Target, aminopeptidase N from Mycobacteriales: MQRDPTAAGKRHAAQARAARPQFVVKDEAFTTVVEDDTLANATGRAMIAGIAAPGQGELLKPFARRYFQAIPGVWARRSGEVAQSVVIGLYPHWDISEQGITAAEEFLSDPEVPPALRRLVLEGQAAVQRSLRARNFDADG

Starting nanobody (VHH): QVQLVESGGGLVQVGGSLRLSCVVSGSNFSYSDVGWYRQAPGKRREMVADINPFGGTDYAGSVKGRFTISRDNAKKTSYLQMNNVKPEDTGVYYCRLIYFRQYWGQGTQVTVSS

A model of the two together, with the target as the first chain:
Amino acid sequence: MQRDPTAAGKRHAAQARAARPQFVVKDEAFTTVVEDDTLANATGRAMIAGIAAPGQGELLKPFARRYFQAIPGVWARRSGEVAQSVVIGLYPHWDISEQGITAAEEFLSDPEVPPALRRLVLEGQAAVQRSLRARNFDADG
Amino acid sequence: QVQLVESGGGLVQVGGSLRLSCVVSGSNFSYSDVGWYRQAPGKRREMVADINPFGGTDYAGSVKGRFTISRDNAKKTSYLQMNNVKPEDTGVYYCRLIYFRQYWGQGTQVTVSS
């Protein structure tokens, strides 16, 4: 039960709603985070946390490609703080695959990618590479 | 280097149709937001239509139902189909691209005559 019906209560509700394991819920939440330029940063972070709820990797697969399509616009339209929160928070850590690593390489191959954004995407890619190596090592066992 | 080139402007009679094109180079067009803006003499530049990388569109109330924005990612081109044009549609039409930052074309003149 929420004890604060104001800003904190709204953030908790936004996170809980986005955490539901339904494609339509994820689609609406993802769309709001990347397209609603009026979304408050705290609310956006709560929605991102809900989208990225553990154990939903299969449900989230389609959003890995959409992430790379969305972040050039997010970076251009939002404040630096909000843009960084989205780029970091929505990075497709759930897409532990060679295809996901290649998608990041293709994105990074564009000289128009700003240096700050490049660094954040490289960090996300490195995390996925480590996860993929760990998965492949365990599979040999 | 990102560049935008508009074309298709000209003279059109009231009630007629015209299609504007914006060809984009130097960006990953599939990942770009594309929009059309217009400016009449003495007025501020205003949004006409937008289309995002996912195909979602938005229109100014004054053109909704008459204008259609579209994109062809293979040709790196956005189109603005202007139907049932009115005198108030007269102005310079600018293509706007968002790709990490904002880019503008040089504009193409549309003049609606009776």
């Amino acid at each position: 039960m929420q004890r604060d019906p104001t800003a904190a209560g709204k953030r908790h509700a936004a996170q809980a709603r986005a955490a539901r394991p339904q494609f339509v819920v994820k689609d609406e939440a993802f769309t709001t985070v990347v397209e609603d330029d009026t979304l408050a940063n705290a609310t956006g972070r709560a929605m991102i946390a809900g989208i990225a709820a553990p154990g939903q990797g299969e449900l989230l697969k389609p959003f890995a490609r959409r992430y790379f399509q969305a972040i050039p616009g997010v970076w251009a339209r939002r404040s630096g703080e909000v843009a960084q929160s989205v780029v970091i928070g929505l990075y497709p850590h759930w897409d532990i695959s060679e295809q996901g690593i290649t998608a990041a390489e293709e994105f990074l191959s564009d000289p128009e990618v700003p240096p700050a954004l490049r660094r954040l995407v490289l960090e996300g890619q490195a995390a996925v590479q480590r996860s993929l190596r760990a998965r492949n090592f365990d599979a040999d066992g | 280097q990102v560049q935008l080139v508009e074309s298709g402007g000209g003279l059109v009679q009231v009630g007629g149709s015209l299609r504007l094109s914006c060809v984009v180079s130097g960006s990953n067009f599939s990942y770009s937001d594309v929009g059309w803006y217009r400016q009449a003499p003495g007025k501020r530049r205003e949004m006409v239509a937008d289309i995002n990388p996912f195909g979602g569109t938005d229109y100014a109330g004054s053109v909704k139902g008459r204008f259609t924005i579209s994109r062809d990612n293979a040709k790196k081109t956005s189109y603005l189909q202007m139907n049932n044009v009115k005198p108030e549609d007269t102005g310079v039409y600018y293509c706007r691209l968002i790709y990490f930052r904002q880019y503008w074309g040089q504009g193409t003149q549309v003049t609606v005559s009776s």

Residues are numbered sequentially along each chain. The site on the target combines helical stretches, around E35, R66 to R77 and F107, with a loop carrying D110 to P114. At the start, the binder's CDR1 lies against target F68, Q69, P72 and F107, CDR2 reaches target E35, R66, Q69 and A70, and CDR3 meets target P72, R77 and the loop.

Each step is compared with the baseline, the best design up to that point. All structures and outcomes are computed predictions, and none has been confirmed by experiment.

## Step 1: P53V

P53V, in CDR2, is predicted to strengthen binding. Proline only grazes target Q69, whereas valine rests against it, so the branched side chain may fit this helix surface better. Binder Y31 loses its contact with target P72, but V53 joins the baseline.

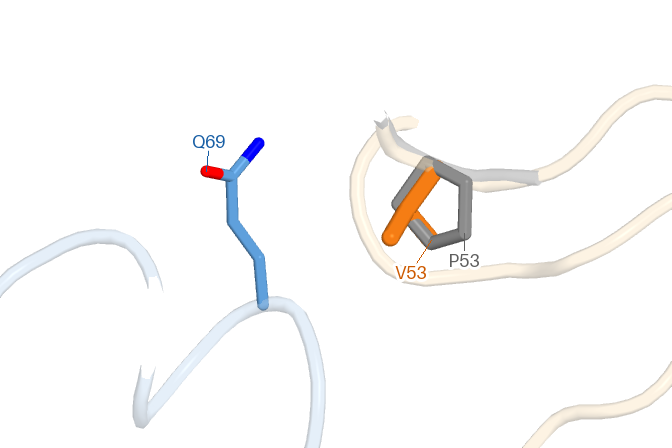
P53V beside target Q69, with the old side chain in gray, the new one in orange and the target in blue. Only one of the repeated predictions is pictured each time, with dashes for its possible hydrogen bonds; the discussion ignores those that don't recur across predictions.

## Step 2: Y31R/Q102E

Y31R/Q102E gives a predicted gain, and both changes are kept. In CDR1, R31 packs against target F68, Q69 and F107, as tyrosine did. Position 102, in CDR3, has no lasting target contact before or after. Binder N52 and F54 now pack against target E35, although binder D33 comes near that like charge. This step alone cannot assign credit to either change.

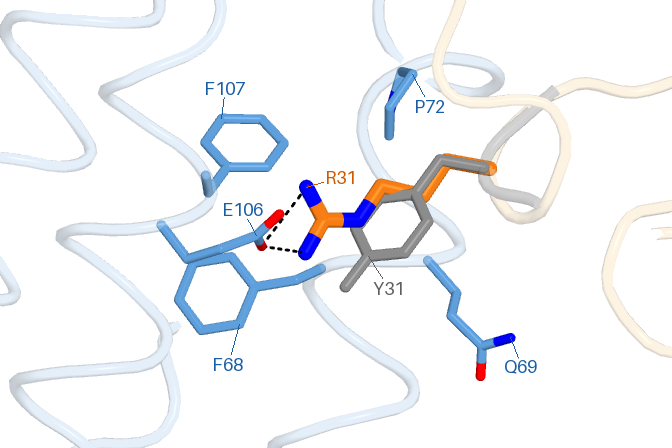
Y31R with target F68, Q69, P72, E106 and F107.

## Step 3: S30T/R31T

The CDR1 pair S30T/R31T brings a large predicted loss. Position 30 still only brushes target Q69. T31 touches target Q69 and P72 but gives up F68 and F107. Threonine may be too short to reach those rings, though the two changes are not separated.

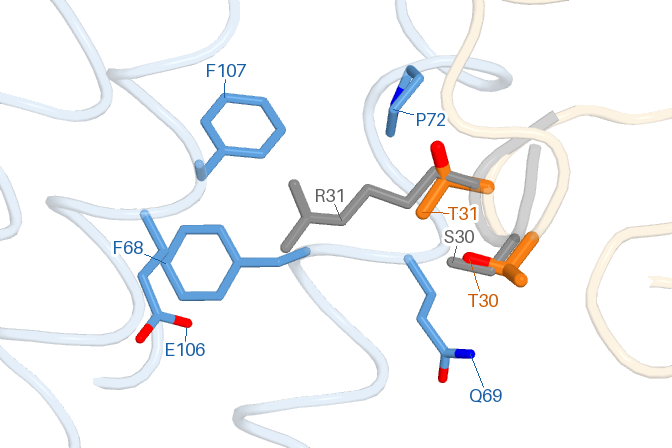
S30T/R31T with target F68, Q69, P72, E106 and F107.

## Step 4: R31W/F100W

R31W/F100W, spanning CDR1 and CDR3, is predicted to be strongly deleterious. In the baseline, F100 nestles among target P72, F107, E112, V113, P114 and L117, and R31 also touches target F107. The variant cannot be placed reliably, so crowding by two bulky rings is only a possible explanation.

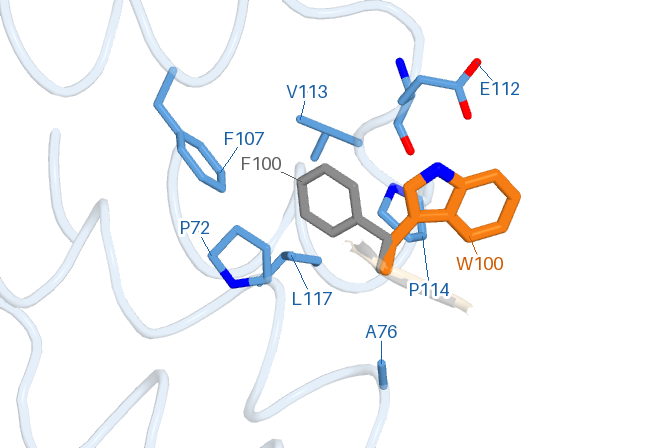
F100W overlaid on the baseline pose, with target P72, F107, V113, P114 and L117.

## Step 5: Y99K

Y99K, in CDR3, is predicted to weaken binding. Tyrosine lies against target P72, D110 and E112 and hydrogen-bonds to D110. Lysine forms salt bridges with both acids but loses the packing against target P72 and D110. Elsewhere, binder S27 gains a hydrogen bond to target E112, while binder R31 leaves target F68 and Q69. Charge pairing apparently does not repay the lost packing.

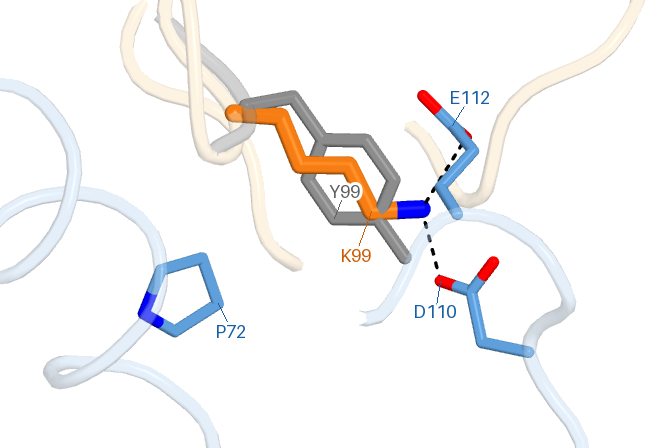
Y99K with target P72, D110 and E112.

## Step 6: F100K

A large predicted loss follows from F100K, in CDR3. Phenylalanine occupies a mostly nonpolar pocket, with its backbone hydrogen-bonded to that of target P72. The variant's placement is uncertain, but burying a charge in this pocket would probably be costly.

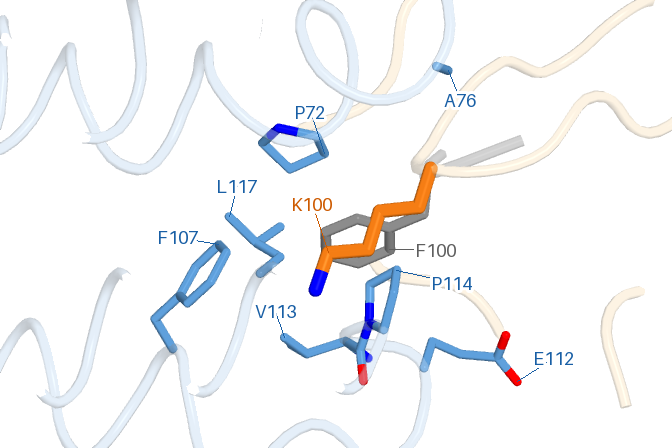
F100K overlaid on the baseline pose, with target P72, F107, V113, P114 and L117.

## Step 7: S32V

S32V, in CDR1, is predicted to be beneficial and enters the baseline. Neither serine nor valine makes a persistent target contact. Framework residue V2 now touches target E112, and binder F54 loses target A70. The contacts do not clearly explain the gain, which may come indirectly from the shape of CDR1.

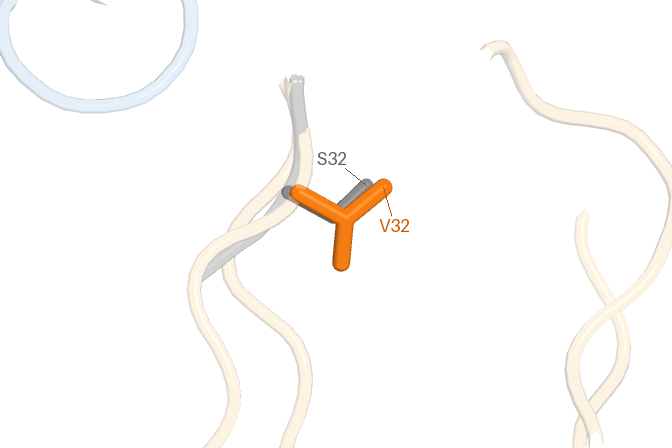
S32V, with no target residue near enough to draw.

## Step 8: G26L

G26L, in CDR1, produces a predicted loss. Glycine skims target E112, while leucine finds no stable partner, and binder F54 returns to target A70. The added bulk earns no packing of its own, and the loop may need glycine's backbone freedom.

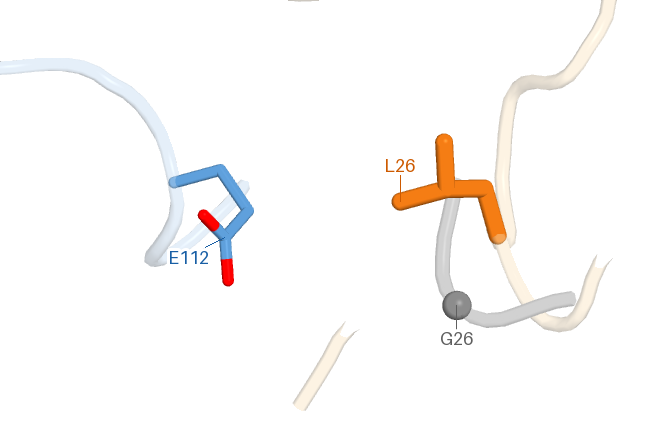
G26L with target E112.

## Step 9: Y99H

Y99H is predicted to weaken binding greatly. No dependable arrangement emerges for the complex, so the new contacts are unknown. Histidine is aromatic but shorter and more polar than tyrosine, and it may be unable both to cover target P72 and to hydrogen-bond to target D110.

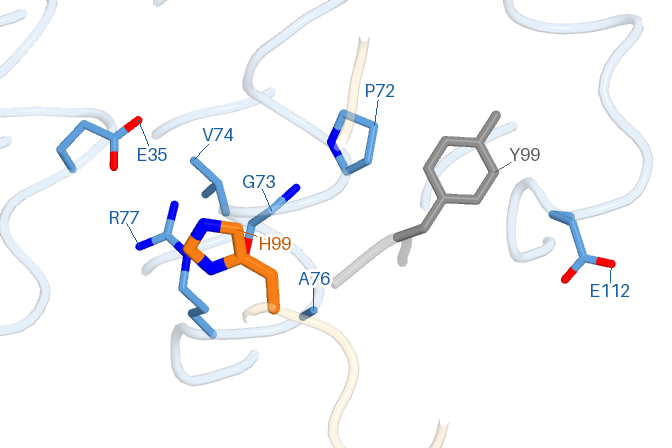
Y99H overlaid on the baseline pose, with target P72, G73, A76, R77 and E112.

## Step 10: V53T

V53T, in CDR2, is predicted to be deleterious. Packing against target Q69 fades to a glancing touch, although binder F54 regains target A70. Threonine has nearly valine's shape, with a hydroxyl replacing a methyl. Together with the proline result, this suggests that both shape and nonpolar surface matter here.

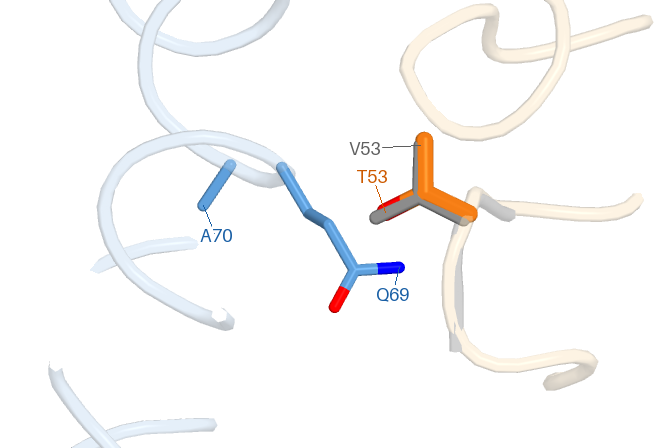
V53T with target Q69 and A70.

## Step 11: R101P

R101P, in CDR3, causes a large predicted loss. Arginine has only marginal contact with target A76 and E112, so lost contacts explain little. The variant has no trustworthy pose. Proline restricts the backbone and removes its amide hydrogen, which could distort the loop presenting binder Y99 and F100.

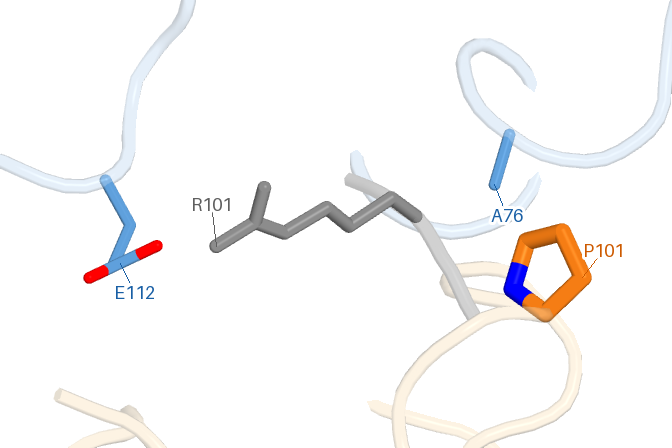
R101P overlaid on the baseline pose, with target A76 and E112.

## Step 12: R31Y

R31Y restores the starting residue and is predicted to weaken binding. In the current baseline, R31 packs against target F68, Q69 and F107, hydrogen-bonds to the F68 backbone and forms a salt bridge with target E106. Tyrosine keeps the packing and adds target P72, but makes neither polar interaction. This isolates position 31 and suggests that arginine's advantage lies in its charged tip.

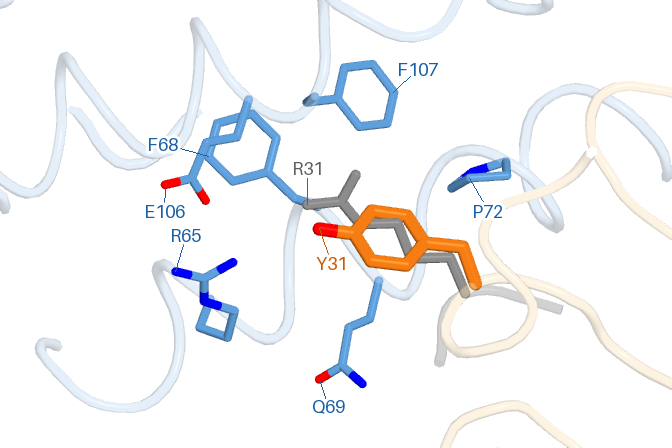
R31Y with target R65, F68, Q69, P72, E106 and F107.

## Step 13: S30E/R31Y

For S30E/R31Y, the predicted loss is large. In the baseline, the S30 backbone hydrogen-bonds to target Q69, next to the interactions of binder R31. The variant cannot be positioned with confidence. Because R31Y alone costs less, glutamate appears to add to the damage, perhaps by unsettling this stretch of CDR1.

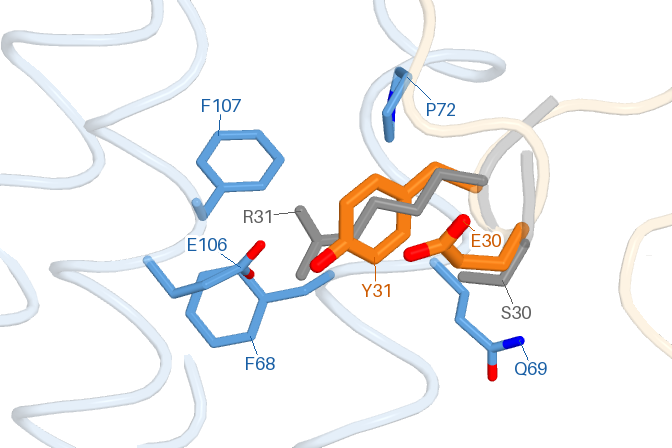
S30E/R31Y overlaid on the baseline pose, with target F68, Q69, P72, E106 and F107.

## Step 14: Y103R

Y103R, in CDR3, is predicted to be highly deleterious. Tyrosine hydrogen-bonds to target E112. Arginine could in principle pair with that acid, yet no reliable complex results. The rigid ring may position the hydrogen bond, or support CDR3, in a way that a flexible side chain cannot.

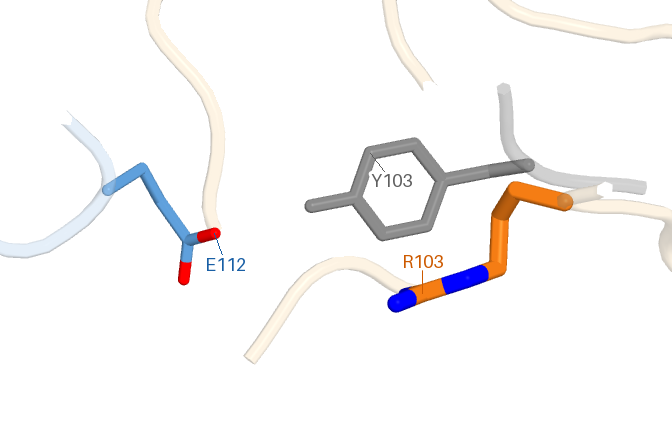
Y103R overlaid on the baseline pose, with target E112.

## Step 15: F100I

F100I leads to a large predicted loss. Isoleucine retains the backbone hydrogen bond to target P72 and much of the packing, but no longer reaches target F107 or L117. Binder Y99 also stops packing against target E112. Being hydrophobic seems insufficient if the side chain leaves the pocket partly empty.

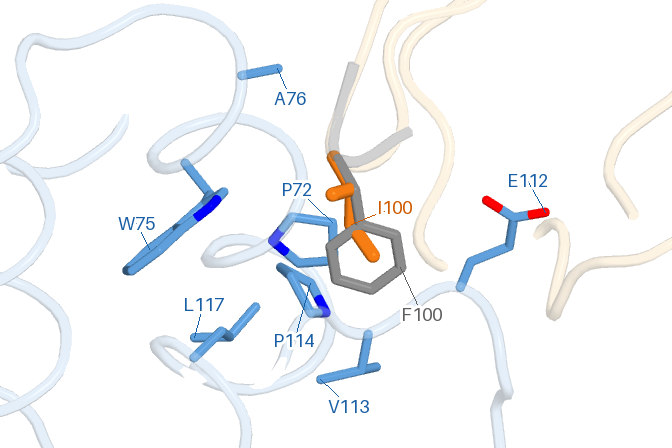
F100I with target P72, W75, E112, V113, P114 and L117.

## Step 16: F100W

F100W alone is predicted to weaken binding sharply. Tryptophan keeps phenylalanine's packing partners and adds a hydrogen bond to target D110, but loses the backbone bond to target P72. Other contacts rearrange: binder R31 and I98 gain packing, while V2, F54 and Y99 each lose some. The larger ring probably fits only by shifting the binder.

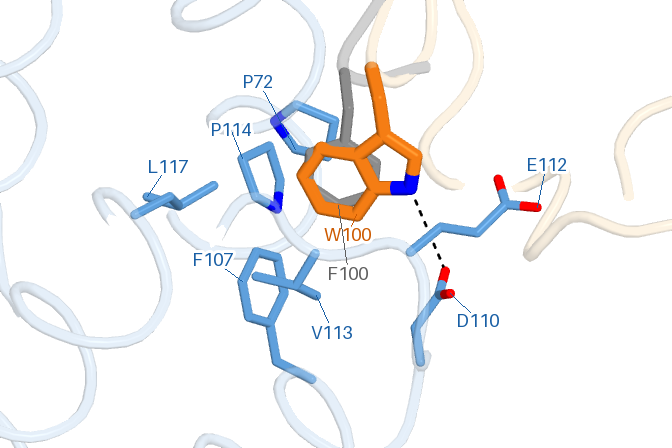
F100W with target P72, F107, D110, E112, V113, P114 and L117.

## The resulting design

Best design overall: QVQLVESGGGLVQVGGSLRLSCVVSGSNFSRVDVGWYRQAPGKRREMVADINVFGGTDYAGSVKGRFTISRDNAKKTSYLQMNNVKPEDTGVYYCRLIYFREYWGQGTQVTVSS

It carries Y31R/S32V/P53V/Q102E and shows a large predicted gain over the start, with a confidently modelled interface.

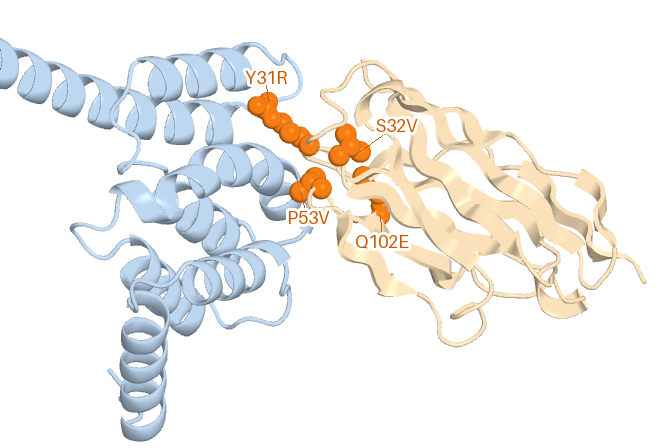
The whole final complex, with the target in pale blue, the binder in pale orange and the changed side chains as orange spheres.

## What this target wants

The predictions favor a closely fitted, aromatic CDR3. Phenylalanine at 100 spans the pocket from target P72 to F107 and L117 while preserving a backbone hydrogen bond. Tyrosines at 99 and 103 hydrogen-bond to target D110 and E112, respectively.

In CDR1, they favor arginine at 31, which combines packing with bonds to target E106 and the F68 backbone, and valine at 32, which seems to act indirectly. In CDR2, nonpolar valine at 53 suits the surface at target Q69. Binder D33 pairs with target R77, and binder F54 lies against target V34, R66 and Q69, but neither is varied. The separate effect of Q102E is unknown.

The predictions disfavor smaller, larger or charged replacements for binder F100, and trading the CDR3 tyrosines for positive charges simply because the target loop is acidic. They also warn against removing glycine at 26 or adding proline at 101, since residues with little target contact may still shape the loops that carry the interface.